The target is the N-terminal domain of a bacterial resolvase: MFRAGLYARVSTDDQQTMPLQIRALREYTVRRGWMIALQVKEIGSGASERQLREKLLEAARRREIDVVLVWRLDRWGRSVADLLATLQELEHLGVGFVSLTEALDL

The starting nanobody, numbered sequentially along its chain, is: QVQLVESGGGSVQAGGSLRLSCAASGSTASLNIMGWFRQAPGKEREGVAALNTDDGSTYYADSVKGRFTVSLDNAKNTVYLQMNSLKPEDTALYYCAASNIDYGAYLRPRSYDYWGQGTQVTVSA

Computed backbone of the complex, before any changes:
């Protein structure tokens, strides 16, 4: 069974969209036949730290998930450097990364 | 930040019923799981019932299955614990708990980041 870690993030001004983001992510896992091993919800302003994202990276390091799933790249990373660093770590661990709105499957 | 406030505790005779409520306030859109725990004097805090806020799935300790029901009112950000057929062994301080993370371990205290102050339930023989 392919195990997914879902990460959803919305701004403090946009909290009511959290259910929509979660629904899209969960529907994707159903279409792919994946199980949800970990689901993380985070609320923060654009530049703020992604503290709970670290829980997904920890799960990847412990080999508890096979893929990370996000709505958009900017939900996961704030900058190109941050994105590259975290995606390189996931690749090293053999953990996939999927972003729904950029049609990205690494 | 999320705040949790429990209510509905009290004293009843064995065989009776109580309904506990836990009102959540603050950044509640980020809550993934919510649950009820209890602690009797001299014992460790134990999981009673929990649910996932997105799909409504529920989880119960074996000792309460068939007697207790956990439910969520999303409009009020309130989780309930309906306790029926109460026994003296159910006497404890009951806590509401919540987390932004669903690890798949719903009855473990370590899965939860936010805790209420507790409401006392006393069941007399």
């Amino acid at each position: 069974m392919f195990r997914a870690g879902l990460y959803a993030r919305v701004s403090t001004d946009d909290q009511q969209t959290m259910p929509l983001q979660i629904r899209a992510l969960r529907e994707y896992t159903v279409r792919r036949g994946w199980m949800i091993a970990l689901q993380v919800k985070e609320i923060g302003s654009g530049a703020s730290e992604r503290q709970l994202r670290e829980k997904l990276l920890e799960a990847a390091r412990r080999r508890e998930i096979d893929v990370v799933l996000v709505w958009r790249l900017d939900r996961w990373g704030r900058s190109v450097a941050d994105l590259l660093a975290t995606l390189q770590e996931l690749e090293h661990l053999g953990v996939g990364f999927v972003s729904l709105t950029e049609a990205l499957d690494l | 930040q999320v705040q949790l406030v429990e209510s509905g505790g009290g004293s009843v005779q064995a065989g009776g019923s109580l309904r506990l409520s836990c009102a959540a306030s603050g950044s509640t859109a980020s809550l993934n799981i919510m649950g009820w725990f209890r602690q009797a004097p001299g014992k460790e805090r134990e999981g009673v019932a929990a649910l996932n806020t997105d799909d409504g799935s529920t989880y119960y300790a074996d000792s309460v299955k068939g007697r207790f029901t956990v439910s969520l009112d999303n409009a009020k950000n309130t989780v309930y614990l309906q306790m029926n057929s109460l026994k003296p062994e159910d006497t404890a301080l009951y806590y509401c708990a919540a987390s932004n993370i669903d690890y798949g371990a719903y009855l473990r205290p370590r899965s939860y980041d936010y805790w209420g102050q507790g409401t006392q339930v006393t069941v007399s023989a």

All structures here are computed rather than measured, as is every verdict on whether a mutation strengthens binding, weakens it or leaves it alone.

The first variant is S30D, in the binder's CDR1, where the serine rests against K41 and I43 on a strand of the target. The mutation is predicted to diminish binding sharply, and no reliable bound structure emerges. An acid near a lysine looks attractive, but aspartate is larger than serine and costly to strip of water, which may make it a poor neighbor for I43.

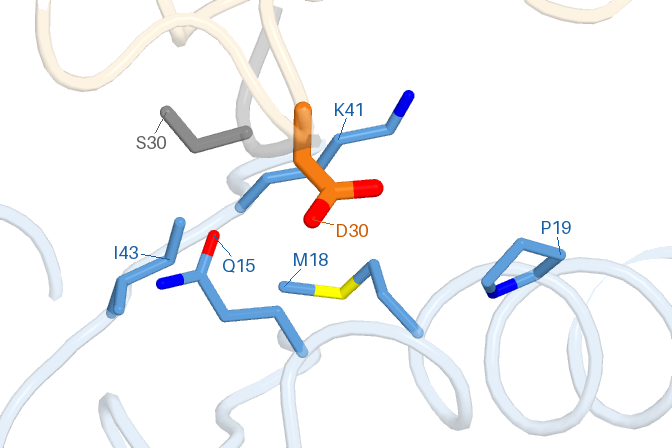
S30D near Q15, M18, K41 and I43, with the old side chain in gray, the new one in orange and target residues in blue. Each close-up shows one of several predicted models, with close polar atoms joined by dashes; a bond that most other predictions lack is treated as absent in the text.

A29L+N32D also changes CDR1. A29 touches the target's helical Q15, while N32 lies against Q39 and K41 and hydrogen bonds to Q39, including its backbone. Predicted binding falls steeply, with no trustworthy placement of the binder. Leucine may be too bulky, or aspartate may miss the hydrogen bond donor that asparagine supplies.

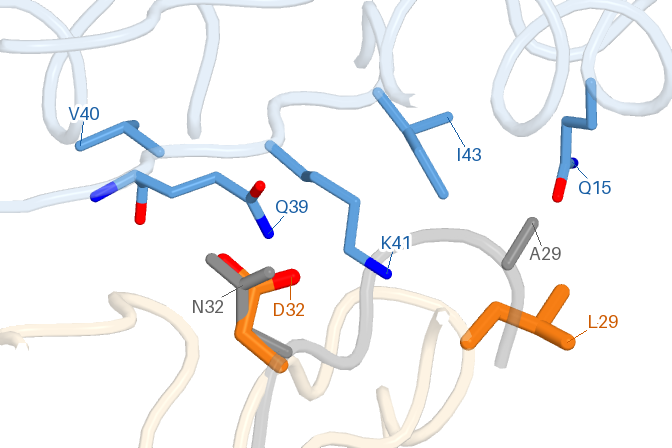
A29L+N32D with the target's Q15, Q39, K41 and I43.

N32E replaces that same Q39-bonding asparagine on its own. It is predicted to diminish binding greatly, and the complex cannot be modelled with confidence. Glutamate adds length and charge, and a likely explanation is that it does not fit so close to the target strand, even with K41 nearby.

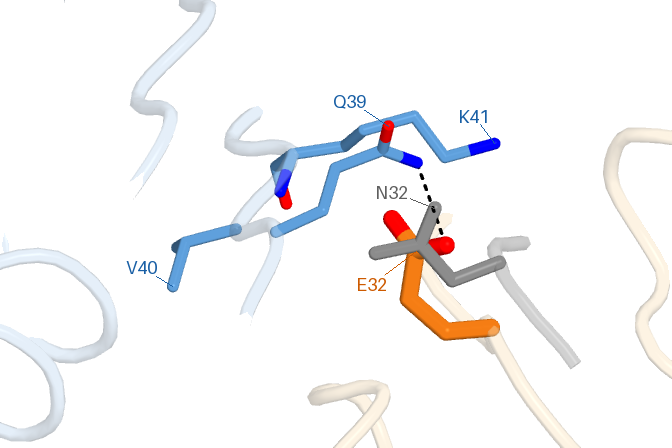
N32E beside target residues Q39, V40 and K41.

S30D+N32R changes both the serine against K41 and I43 and the asparagine on Q39. The result is a large predicted loss, again without a dependable structure. S30D is damaging by itself, so this says little about arginine, except that it offers no rescue.

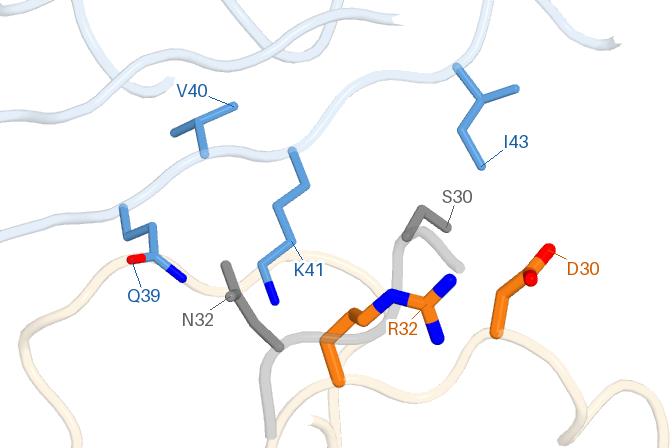
S30D+N32R alongside Q39 to K41 and I43 of the target.

D55W+Y103I moves to the other loops. In CDR2, D55 forms a salt bridge with R26 on a target helix, and in CDR3, Y103 leans on the strand residue L38. Binding is predicted to diminish severely. W55 lies against R26, I36 and Q39, and I103 still reaches L38, but the salt bridge is gone and the binder's D54 no longer packs against R26. The added surface probably cannot repay the lost charge pairing, though Y103I may contribute too.

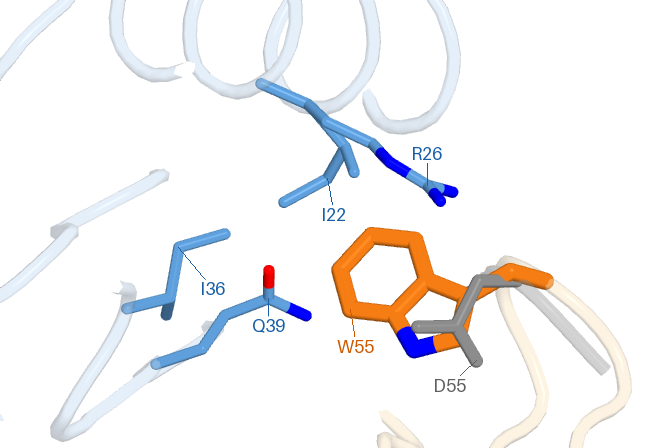
D55W among the target's I22, R26, I36 and Q39.

With S30N+N32H, the serine beside K41 and I43 becomes an amide and the asparagine bonded to Q39 becomes a ring. The pair is predicted to diminish binding heavily and yields no convincing complex. Both side chains grow without necessarily adding charge, which hints that CDR1 is short of room here.

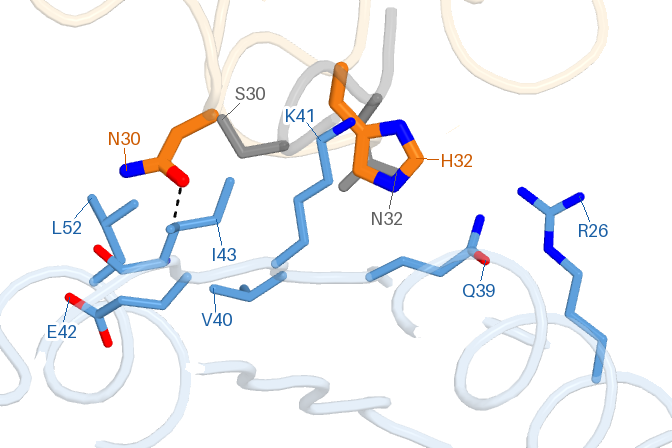
S30N+N32H facing the target stretch from Q39 to I43.

D55Y+I101F puts aromatics in place of the binder's salt bridge partner for R26 and the CDR3 isoleucine that nestles against V40 and K55. Computed binding drops a long way, and the binder finds no well-defined position. Tyrosine cannot pair charges with R26, and phenylalanine may not fit where isoleucine does, but the two effects cannot be separated.

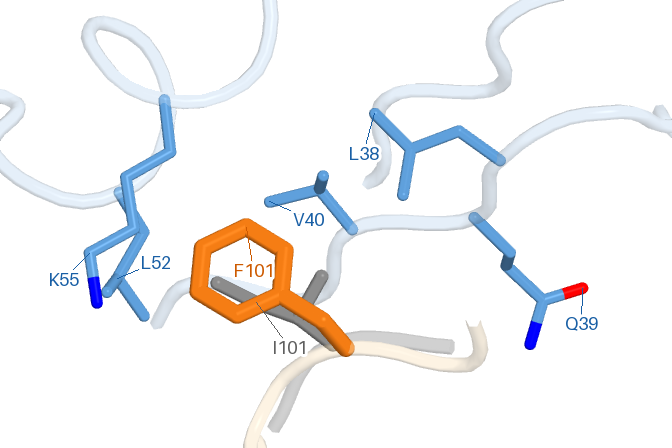
I101F near L38, V40, L52 and K55 of the target.

N32S+D102Y alters two binder residues that hold Q39, N32 with its side chain and D102 through a backbone-to-backbone hydrogen bond. This variant is predicted to diminish binding. S32 still bonds to Q39 and Y102 keeps the backbone link, but position 32 gives up its packing and its bond to the Q39 backbone, and S30 loses K41. Which mutation is responsible is unclear from this variant alone.

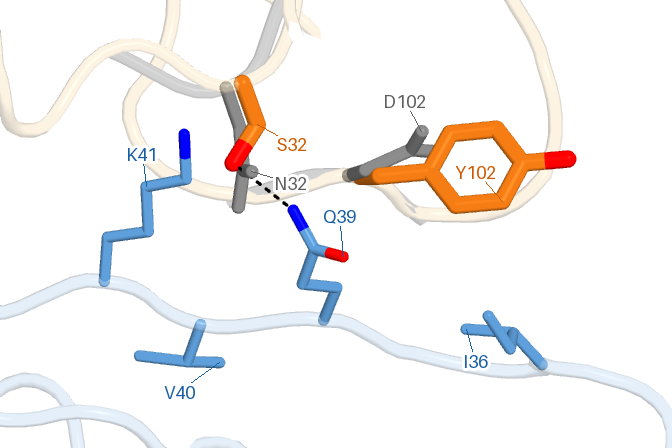
N32S+D102Y with target residues I36, Q39, V40 and K41.

S30E+D102Y combines that replacement of the backbone-bonded aspartate with a longer acid in place of the serine by K41 and I43. A major loss of binding is predicted, with no credible bound arrangement. Since the previous variant forms a complex with Y102, suspicion falls mainly on glutamate, which may share aspartate's problem at position 30.

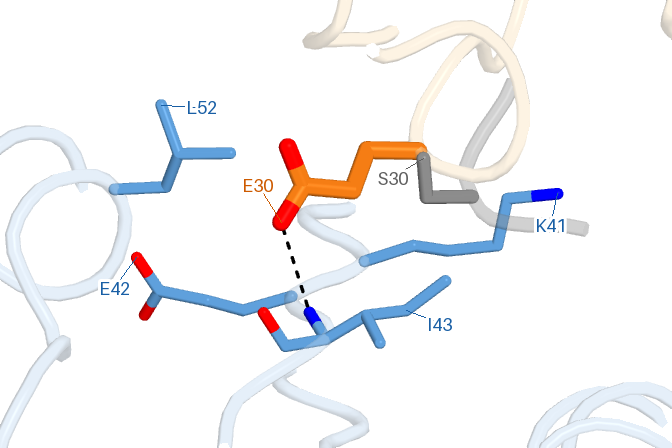
S30E next to the target's K41, E42, I43 and L52.

In N52K+D102Q, the binder's N52 only grazes R26 from CDR2, and D102 pairs with the Q39 backbone. Together the mutations are predicted to diminish binding drastically, leaving the docking uncertain. Lysine near R26 could be repelled, and the binder also loses an acid while facing a site rich in basic residues.

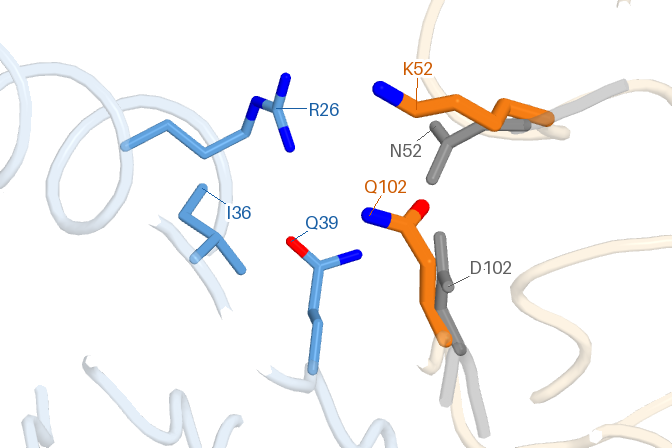
N52K+D102Q with R26, I36 and Q39 of the target.

N32S alone shortens the asparagine that bonds to Q39 and packs against Q39 and K41. It is predicted to boost binding and becomes the best design so far. Serine retains a hydrogen bond to Q39, while the other contacts of position 32 disappear, as does the S30 contact with K41. Lost contacts do not explain a gain, but a smaller polar residue may let the loop settle with less strain. The comparison also points to D102Y as the liability in N32S+D102Y.

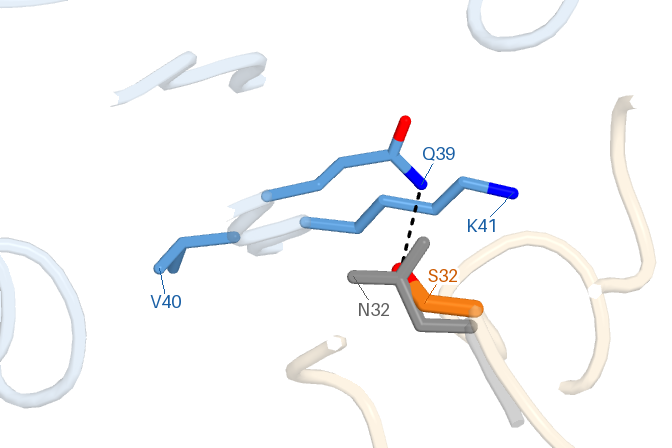
N32S opposite Q39, V40 and K41 on the target.

On this N32S background, A29S adds a hydroxyl to the alanine touching Q15. Predicted binding is essentially unchanged, so alanine stays. The serine does hydrogen bond to Q15, but such a bond may simply replace one that each partner would make with water.

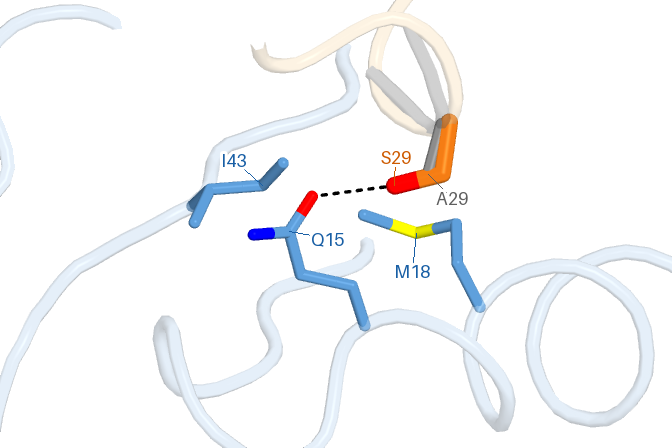
A29S near the target's Q15, M18 and I43.

A29G instead removes the methyl group resting on Q15. The calculation has it diminishing binding. Glycine loses Q15 and only brushes M18 and K41. A small side chain seems useful here, for the contact itself or for limiting the loop's flexibility.

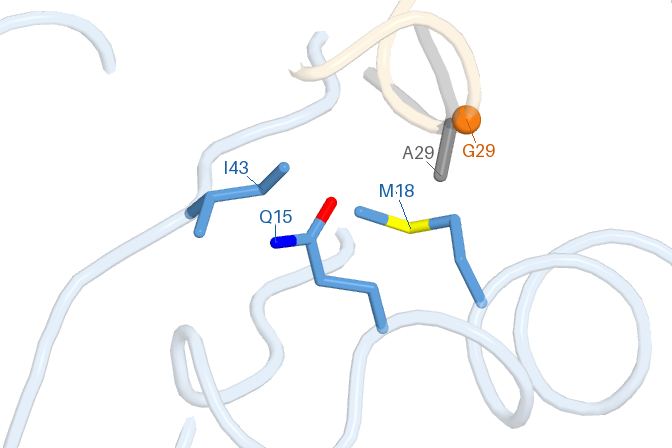
A29G with Q15, M18 and I43 of the target.

S30D+D54Y changes the serine that now packs only on I43, along with a well-connected CDR2 aspartate. D54 lies against the target's I22 and R26, hydrogen bonds to Q39 and forms a salt bridge with K41. Binding is predicted to diminish sharply, and no reliable complex results. Losing that network is plausibly costly, but the presence of S30D prevents a separate verdict on D54Y.

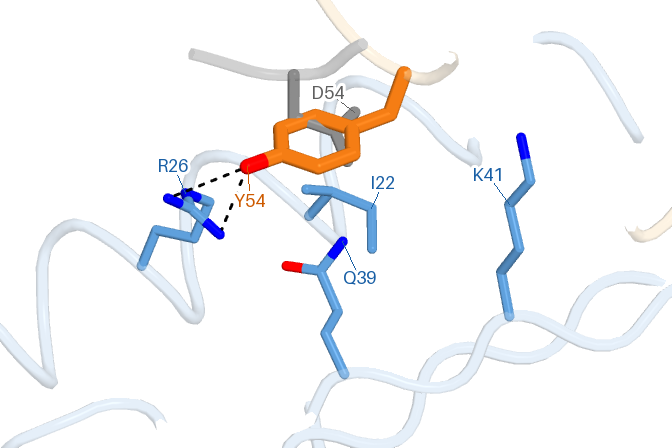
D54Y surrounded by target residues I22, R26, Q39 and K41.

S32T+Y103W enlarges the serine bonded to Q39 and the tyrosine lying on L38. Relative to the best design so far, it is predicted to diminish binding. Yet T32 keeps the Q39 bond and adds packing on K41, while W103 touches both L38 and K55. The extra contacts evidently do not pay off, perhaps because the bulk at one or both positions disturbs the fit.

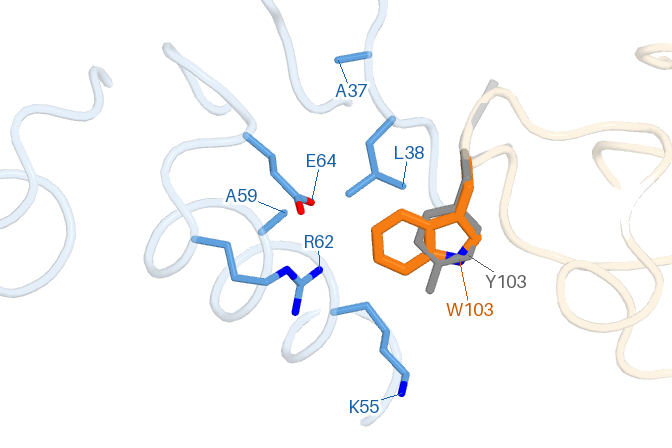
Y103W near the target's A37, L38, K55 and A59.

D55S+D102T replaces two binder aspartates, one paired with R26 and the other bonded to the Q39 backbone. Predicted binding suffers badly, with no secure placement on the target. Small hydroxyl side chains are unlikely to crowd the site much, so the lost salt bridge and reduced negative charge are the more natural suspects.

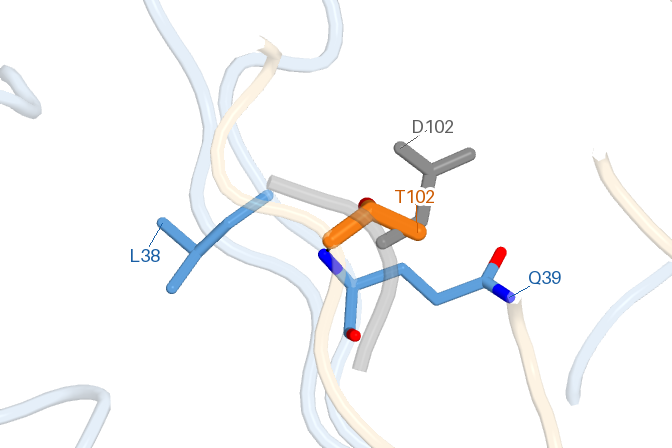
D102T beside L38 and Q39 of the target.

S30G+A105R removes the CDR1 side chain touching I43 and replaces a CDR3 alanine that has no consistent contact with the target. The pair is predicted to boost binding, and both mutations join N32S in the best design so far. G30 just skims K41 and I43, and R105 makes no lasting contact either. Glycine may give the loop room or backbone freedom, consistent with the poor showing of larger residues there, but an indirect effect of arginine cannot be excluded.

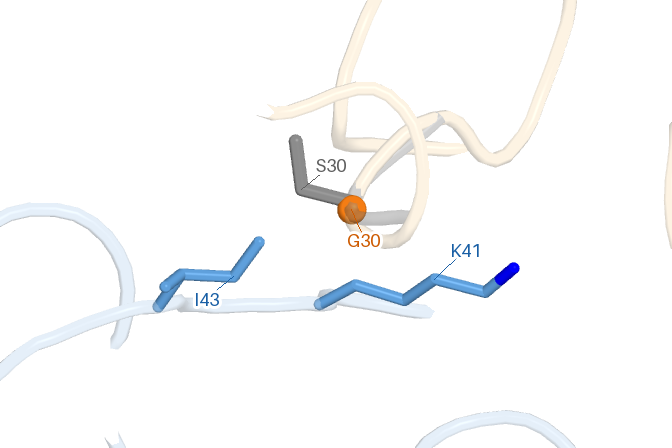
S30G with the target's K41 and I43.

L31F+Y103A changes the CDR1 leucine whose backbone hydrogen bonds to K41 and the CDR3 tyrosine on L38. The prediction is a boost in binding, so both are kept. F31 preserves the backbone bond, and A103 makes only glancing contact with A37 and L38. The binder's N100, which already pairs backbones with K41 and packs against L52, gains a further hydrogen bond to the K41 backbone. The loops may be seated better along the strand, though neither mutation can take the credit alone.

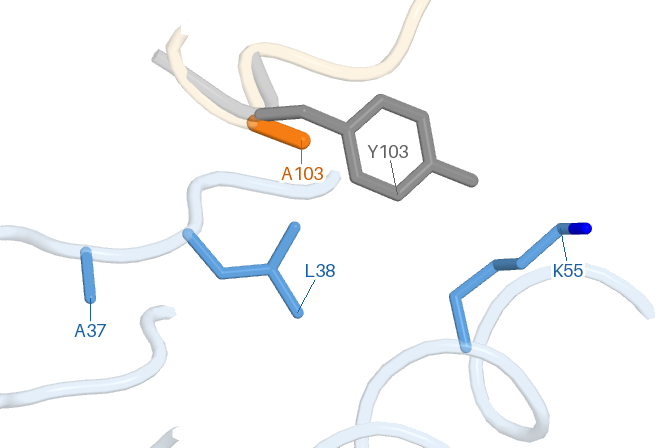
Y103A near target residues A37, L38 and K55.

The best design overall carries S30G+L31F+N32S+Y103A+A105R. It is predicted to bind far better than the starting nanobody, with a confidently modelled interface, and its sequence is: QVQLVESGGGSVQAGGSLRLSCAASGSTAGFSIMGWFRQAPGKEREGVAALNTDDGSTYYADSVKGRFTVSLDNAKNTVYLQMNSLKPEDTALYYCAASNIDAGRYLRPRSYDYWGQGTQVTVSA

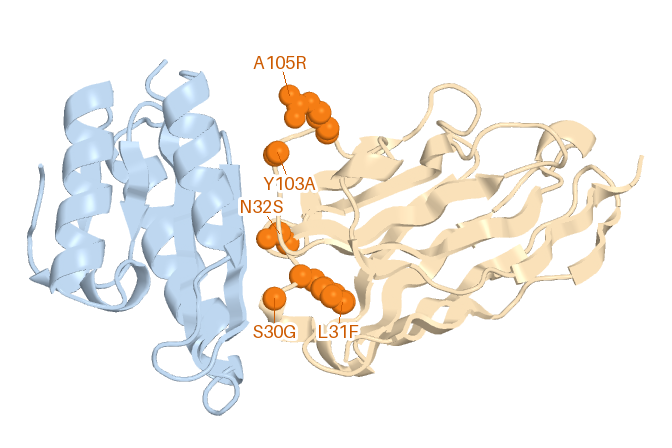
The whole final complex, with the target in pale blue, the binder in pale orange and side chains that differ from the start as orange spheres.

For this target, the predictions favor a binder that lies closely along the strand from Q39 to K41. Binder positions 31, 100 and 102 hold it through backbone hydrogen bonds, with N100 also using its side chain. Around these, I101 supplies hydrophobic packing against V40 and K55, and the acids D54 and D55 pair with K41 and R26. Those three residues are changed only in combinations, but every such variant fares much worse, so keeping them is favored. Aspartate is also the preferred choice at 102, where tyrosine appears costly despite preserving the backbone bond.

In CDR1, the predictions favor small side chains at three positions: alanine or serine at 29, serine at 32 for its bond to Q39, and glycine at 30, although glycine is tested only alongside A105R. Phenylalanine at 31 and alanine at 103 are favored as a pair, suggesting that a large contact with L38 is dispensable. What they disfavor is acids or added bulk at 30 and 32, however inviting K41 looks, glycine at 29, and trading the CDR2 salt bridges for aromatic surface.